A glycine sits just past the end of a helix on the target, a catechol 2,3-dioxygenase-like enzyme of the lactoylglutathione lyase family from Pseudomonadota. Around it lies a binding site made of helices, strands and loops, where acidic residues mix with nonpolar ones.

Target sequence: MRITGIDHVVLLVTDIDRMIDFYTVVLGCQVEHSQDDIGLVHLRAGTSLIDLVDRAGTLGARSPDDAGPGRNLDHICLRVEAFDPDAVRAELAVHGIECDPSAQRFGSTGQGHSLYLWDVEGNGIELRA

Starting minibinder, 76 residues long: VDLEKMTIEELERYLYELLGRKRRLRKARKAALKRAKEAGEGYNAEIKRLTRQSEATIRQINETIEALREKIRAAQ

Predicted structure:
């Protein structure tokens, strides 16, 4: 077996509408598909999807409520076309999101600048080239 | 509506309006499905109309996001 990439990640969310607003307005993700009857929205993130699953919806209700010793996914890292850390920080500030200055970090393309922020439900997001 | 003539601020306001419309259509469609299920009915004309409106709204959301991306890129 040889894995070739991450197809999608799934976020179990409390307020799916507020999360859709964040990922579309602030991060510019497009809505690939919406399956509102089961509380699932697929957001386009380049070659992968970010799926939002409403915890109160049909699909979310089948997930374990207590799967272990708390949060074990610290963040996801998204790649940004023509990444300019200062320009991205300024854009985030327009939406009322402040983040620390960029720092050099290792990622799938090697060392490079990245920024950290949180979404509206406290999930960690890293942005890089 | 001509997205190319809109400012970044106008496009963001429009995007929030479209997202609000999507939320209202989701709730209306859920209620219509519940009523049809309680009546022992399948998909009716109301459900089909709300589905088409929701799909059109999603297309408008994606077009508005693309227009925002182009306008932000052009401002750099």
């Amino acid at each position: 077996m040889r894995i070739t990439g991450i197809d999608h990640v799934v976020l179990l969310v409390t307020d799916i509408d507020r999360m859709i607003d964040f990922y579309t307005v602030v991060l510019g993700c497009q809505v690939e598909h919406s399956q509102d009857d089961i509380g699932l929205v697929h957001l386009r993130a380049g070659t992968s999807l970010i799926d939002l699953v409403d915890r109160a919806g049909t699909l979310g209700a089948r997930s374990p409520d207590d799967a272990g010793p708390g949060r074990n996914l610290d963040h996801i890292c998204l790649r940004v076309e023509a990444f300019d850390p200062d320009a991205v920080r300024a854009e985030l500030a327009v939406h009322g999101i402040e983040c620390d200055p960029s720092a050099q970090r290792f990622g799938s393309t090697g060392q490079g600048h990245s920024l950290y922020l949180w979404d509206v439900e406290g999930n960690g997001i890293e942005l890089r080239a | 509506v001509d997205l190319e003539k809109m400012t970044i601020e106008e496009l963001e306001r429009y995007l929030y309006e479209l997202l609000g419309r999507k939320r209202r259509l989701r709730k209306a469609r859920k209620a219509a499905l519940k009523r049809a299920k309680e009546a022992g009915e399948g998909y009716n004309a109301e459900i089909k109309r709300l589905t088409r409106q929701s799909e059109a709204t999603i297309r408008q959301i994606n077009e508005t996001i693309e227009a925002l991306r182009e306008k932000i890129r052009a401002a750099q």

The starting binder met this site with two helices. On helix 1, L15, Y16 and L19 lay against the target helix bearing D21 and V25, while K22, R23, R26 and R29 paired with target aspartates. On helix 2, I58, N62 and I65 followed the target from T24 to V31, and R73 reached the target's E81.

Each mutant below was compared with the reference, meaning the best design up to that point. All structures were predicted by computer, and the effects come from evaluating their interfaces rather than from experiments.

R69Y, on helix 2, increased predicted affinity greatly. The arginine had only grazed the target's G28. Tyrosine settled against target residues L27 and G28 and hydrogen-bonded to the backbone of V25, V26 and G28. Glycine has no side chain to shield its backbone, which probably suited a flat ring tipped with a hydroxyl. Elsewhere, the binder's E12 gained contact with the target's V25, and its Q76 formed a hydrogen bond to the target's E91. This mutant became the reference.

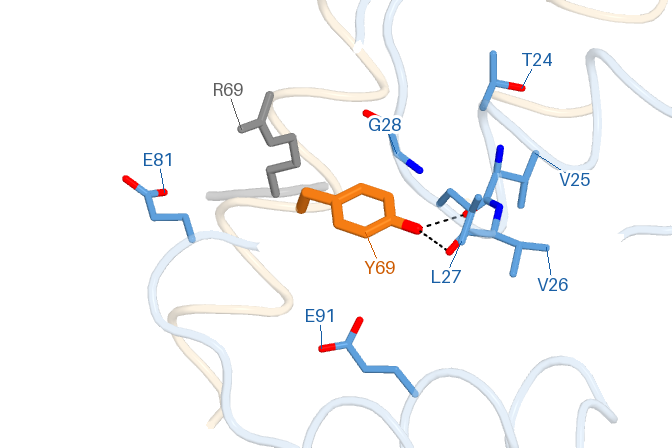
R69Y, with the old side chain in gray, the new one in orange, and target residues including V25, V26, L27 and G28 in blue. Only one of the repeated predictions is pictured each time, with dashes for its possible hydrogen bonds; a bond that most other predictions lack is treated as absent in the text.

E12F, on helix 1, left predicted affinity about the same. Glutamate had touched the target's V25 and hydrogen-bonded to its H95, whereas phenylalanine simply rested against both. The binder's Y69 also traded its bonds to the target's V25 and V26 backbone for one to E81. The gains and losses may have balanced, and E12 stayed.

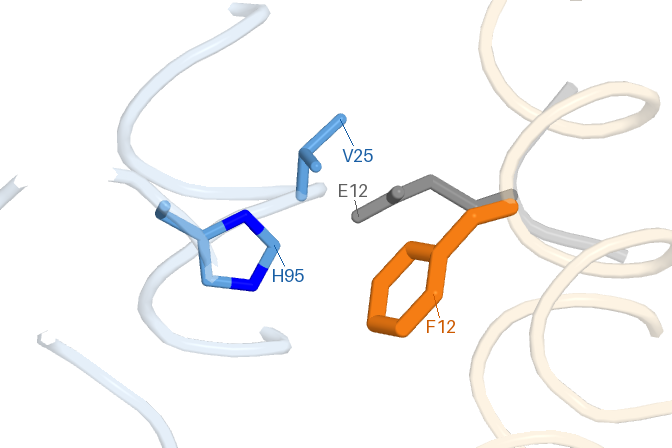
E12F beside target residues V25 and H95.

With N62W, on helix 2, predicted affinity decreased sharply. Asparagine had fitted against the target's Q30, with a backbone hydrogen bond there and another bond to the backbone of V31. The mutant could not be placed reliably on the target, so its contacts are unknown. Tryptophan was plausibly too bulky to replace a small amide so close to the target's main chain.

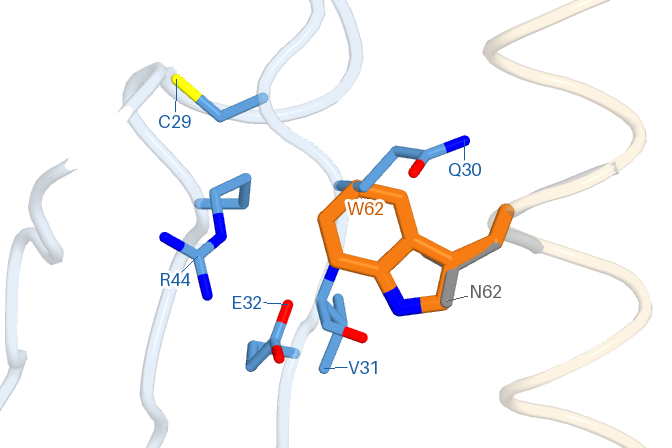
N62W laid onto the reference pose, near target residues C29, Q30, V31 and E32.

L19K, on helix 1, caused a large decrease in predicted affinity. Leucine had lain against the target's D21, and with lysine the prediction gave no dependable binding arrangement. A positive charge looks attractive beside an aspartate, but the result suggests that leucine's nonpolar packing mattered more.

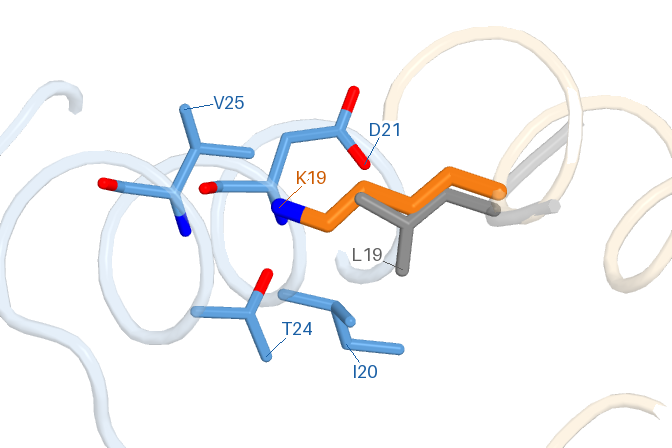
L19K laid onto the reference pose, with target residues I20, D21, T24 and V25.

N62F decreased predicted affinity steeply, and the binder's placement was again uncertain. A phenylalanine side chain cannot hydrogen-bond to the target's V31 backbone as asparagine had. Together with the tryptophan result, this pointed to a position poorly suited to large aromatic rings.

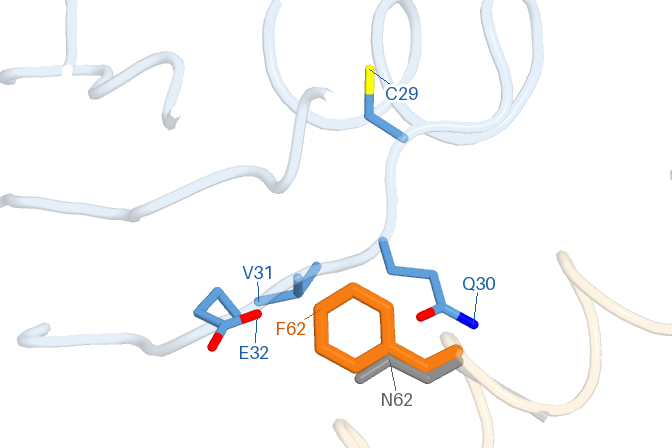
N62F superimposed on the reference pose, alongside target residues C29 to E32.

Predicted affinity decreased with I72R, near the end of helix 2. Isoleucine had leaned on the target's E91, and arginine formed a salt bridge with it. However, the binder's E12 lost its contacts with target V25 and H95, and its Y16 came away from target D21. Those losses on helix 1 may have outweighed the new charge pair.

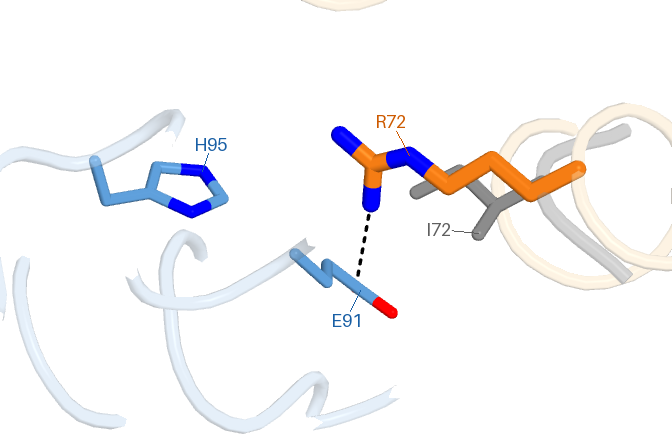
I72R next to target residues E91 and H95.

Y69Q decreased predicted affinity. Glutamine kept a hydrogen bond to the target's G28 backbone, but gave up the bonds to V25 and V26 and the ring's packing against L27 and G28. The binder's I72 also lost touch with target E91. In this reference, a flexible amide seemed to replace only part of what tyrosine supplied.

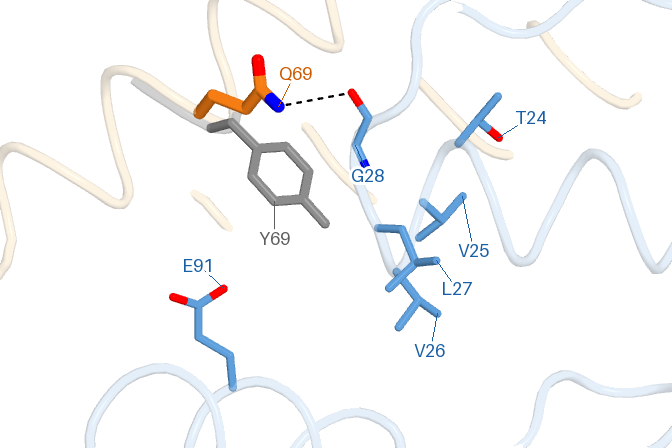
Y69Q with target residues T24 to G28 and E91.

For Y69P, the decrease in predicted affinity was large. No trustworthy complex emerged to compare with tyrosine's fit around the target's G28. Proline has no hydroxyl to offer that backbone, and it lacks the amide hydrogen that helices rely on, so it may also have distorted helix 2.

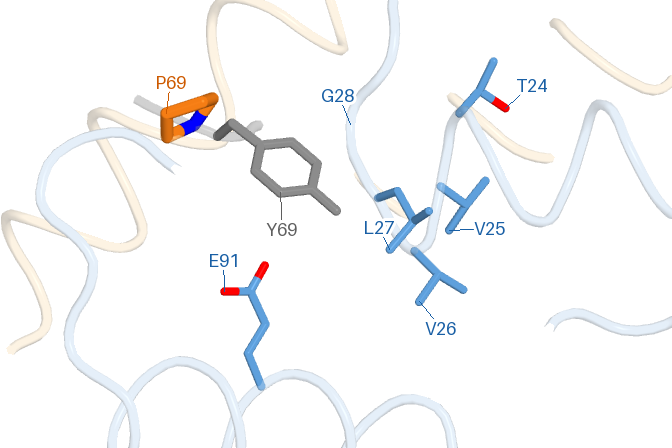
Y69P near the target stretch from T24 to G28.

L19H brought a steep decrease in predicted affinity. As with lysine, replacing the leucine that lay against target D21 left the binder without a well-defined position. Histidine and lysine differ in shape but are both polar, which supported the idea that this spot favored a nonpolar side chain.

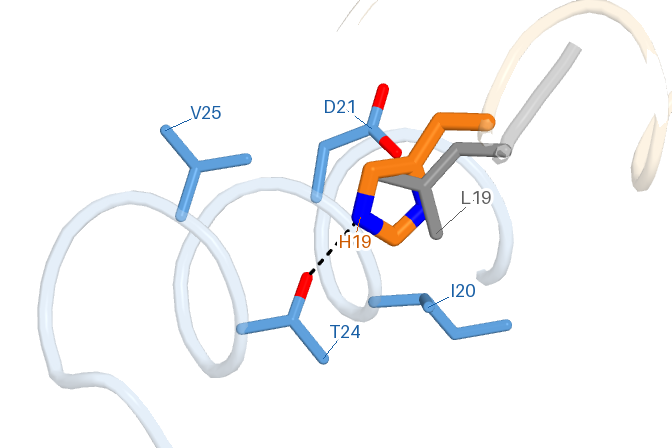
L19H facing target residues I20, D21, T24 and V25.

K22W, on helix 1, increased predicted affinity. Lysine had made a hydrogen bond to the target's S34 and a salt bridge to its D36. Tryptophan gave those up and spread across target residues I20, V31, S34 and V41, a largely nonpolar patch where helix, loop and strands meet. Covering that patch with a broad ring was the likely source of the gain. Target D36 still had partners, since the binder's R29 moved its salt bridge there from target D37 and the binder's K30 also made contact. The new reference carried K22W/R69Y.

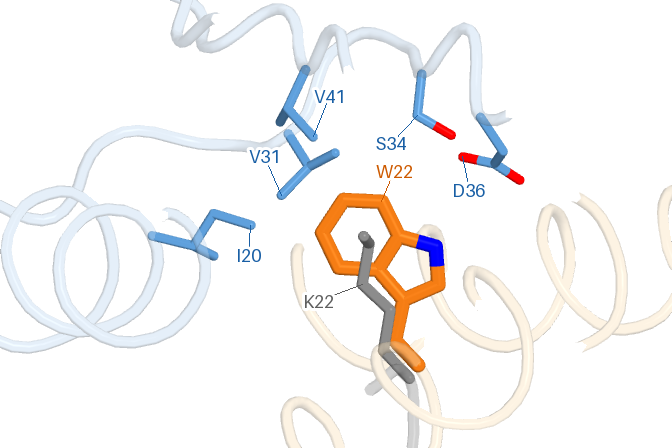
K22W among target residues I20, V31, S34, D36 and V41.

R26L, a turn further along helix 1, decreased predicted affinity. Arginine had formed a salt bridge with the target's D17 while lying against D36, and leucine kept only the D36 contact. The binder's R23 picked up salt bridges to target D17 and D21, but its R29, K30 and L33 lost packing against the target's D36 and D37 loop. The long, charged arginine apparently helped seat this part of the helix.

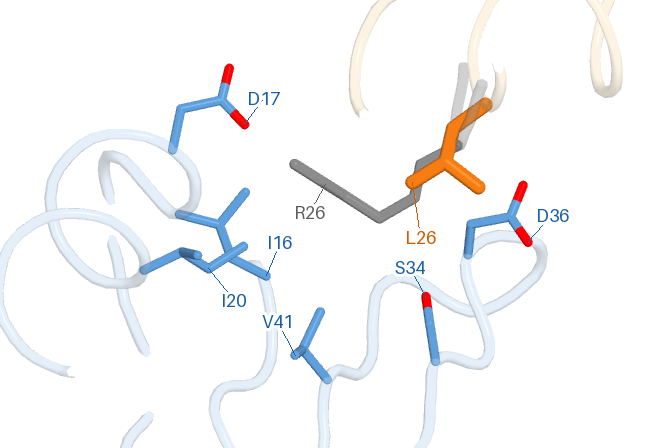
R26L with nearby target residues including D17, I20 and D36.

E66A, on helix 2, made no appreciable difference to predicted affinity. Glutamate and alanine each only brushed the target's Q30, so there was probably little to lose by shortening the side chain. The reference kept E66.

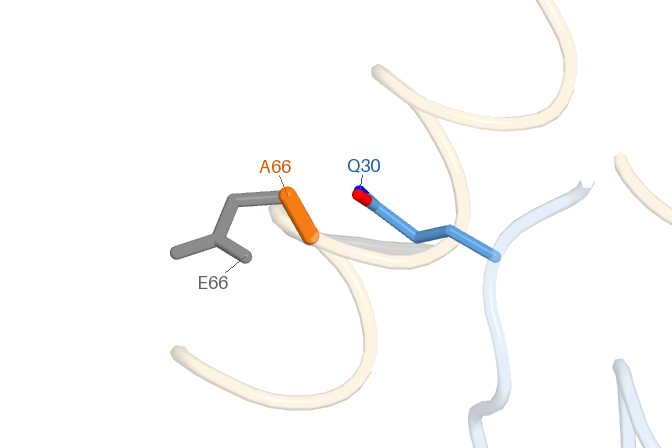
E66A beside the target's Q30.

Predicted affinity held steady with L33M, on helix 1. Methionine rested on the target's D37 just as leucine had, one nonpolar side chain standing in for another of similar size. The mutation was not carried forward.

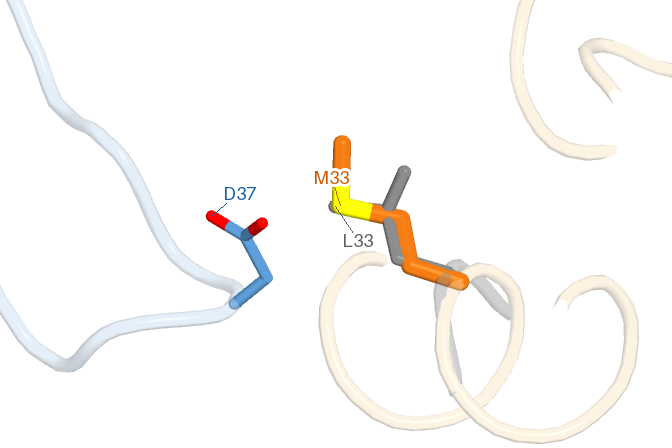
L33M next to the target's D37.

L19K, now with W22 present, decreased predicted affinity greatly. This time the complex could be modelled, and lysine turned leucine's packing against target D21 into a salt bridge. Meanwhile, the binder's Y16 lost contact with that aspartate, and its E12 separated from target V25 and H95. The charge pair seemed a poor exchange for close packing along helix 1.

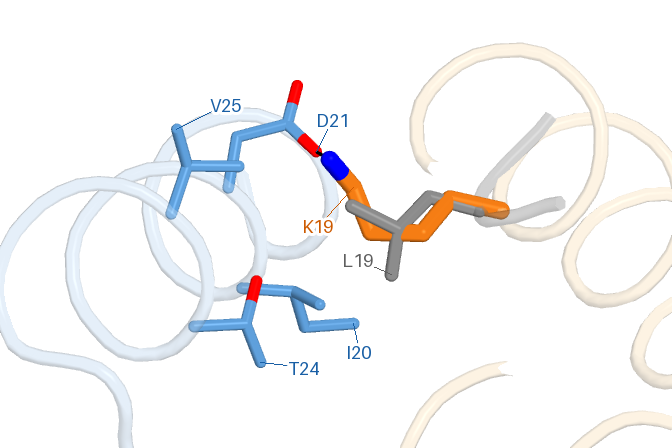
L19K with the target's I20, D21, T24 and V25.

Repeating Y69Q on this reference left predicted affinity essentially unchanged. Glutamine again held only the hydrogen bond to the target's G28 backbone, losing tyrosine's packing there and its bonds to V25 and V26. W22 may have made the interface less dependent on the ring, though the contacts did not settle that. Y69 was retained.

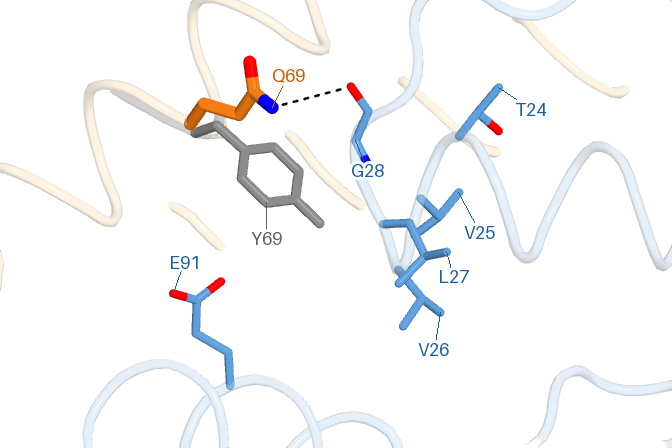
Y69Q alongside target residues including V25, V26 and G28.

After R23K, on helix 1, predicted affinity stayed level. Lysine preserved arginine's contact with the target's D17 and added a salt bridge to it, while the binder's Y69 exchanged its hydrogen bonds to the target backbone for one to target E81. Either positive side chain appeared acceptable beside D17, and R23 remained.

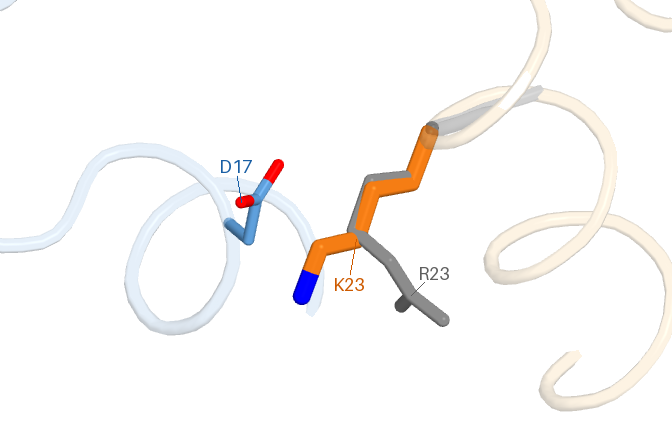
R23K near the target's D17.

E12F, tried alongside W22, had little effect on predicted affinity. Phenylalanine once more lay against target V25 and H95, without glutamate's hydrogen bond to the histidine. As before, the binder's Y16 lost contact with target D21, and its Y69 swapped target V25 and V26 for E81. The reference was unchanged.

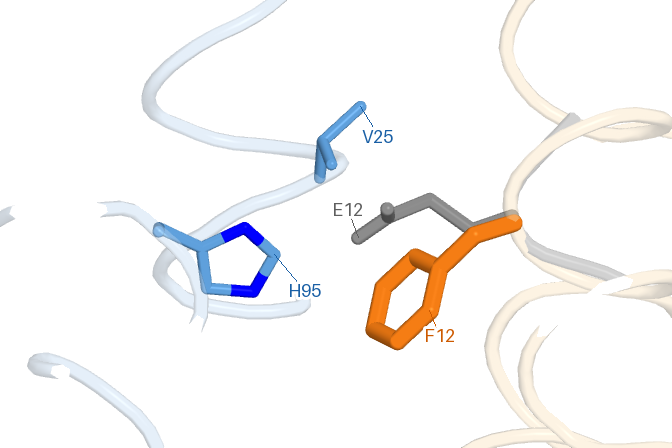
E12F with the target's V25 and H95.

R26M led to a decrease in predicted affinity. Like leucine, methionine maintained contact with the target's D36 but could not form a salt bridge with D17. The binder's W22 also lost contact with target S34. With both nonpolar replacements falling short, arginine's charge was probably part of its value.

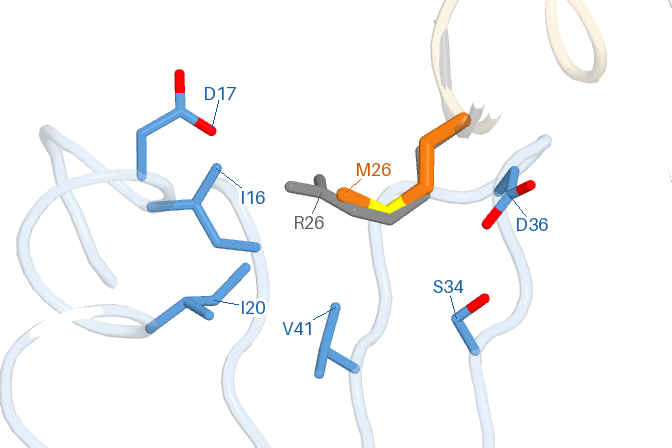
R26M amid target residues including D17, S34 and D36.

I72R, in the presence of W22, left predicted affinity roughly where it was. Arginine now kept isoleucine's packing against the target's E91, adding a salt bridge there and a hydrogen bond to the V25 backbone. In return, the binder's Y69 lost its bonds to target V25 and V26, and its E12 lost contact with V25. The changes may have cancelled out, and I72 stayed.

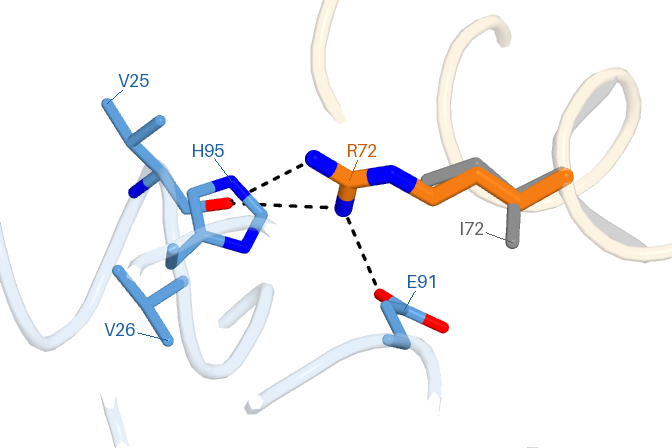
I72R with target residues V25, V26, E91 and H95.

The best design overall was K22W/R69Y, with a confidently modelled interface and a large increase in predicted affinity over the start.

Final sequence: VDLEKMTIEELERYLYELLGRWRRLRKARKAALKRAKEAGEGYNAEIKRLTRQSEATIRQINETIEALYEKIRAAQ

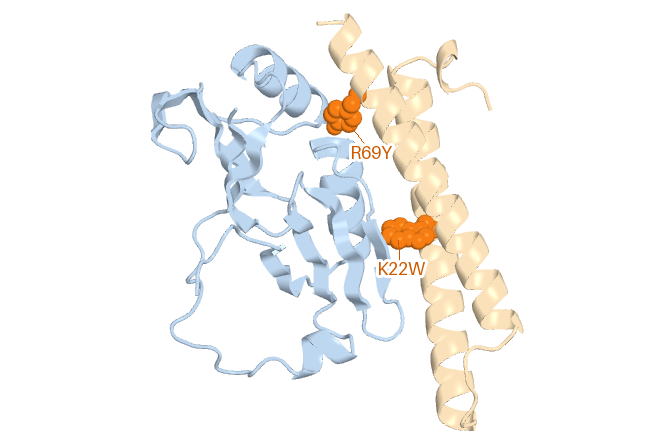
The final complex, with the target in pale blue, the binder in pale orange and the K22W/R69Y side chains as orange spheres.

Against this target, the predictions favored an aromatic anchor on each binder helix. Tryptophan at position 22 covered the target's patch of I20, V31, S34 and V41. Tyrosine at 69 hydrogen-bonded to the target backbone around G28, although glutamine did about as well once W22 was present. The predictions also favored keeping a nonpolar leucine at 19 against the target helix, a small hydrogen-bonding asparagine at 62 beside target Q30 and V31, and a positively charged arginine at 26 within reach of target D17.

Binder positions 12, 23, 33 and 66 tolerated the mutations tried, while arginine at 72 was neutral at best. The changes to avoid, by predicted affinity, were large aromatics at 62, lysine or histidine at 19, proline at 69 and nonpolar replacements at 26. Although the site is rich in acidic residues, a new salt bridge was no guarantee of tighter predicted binding, particularly when packing was lost elsewhere.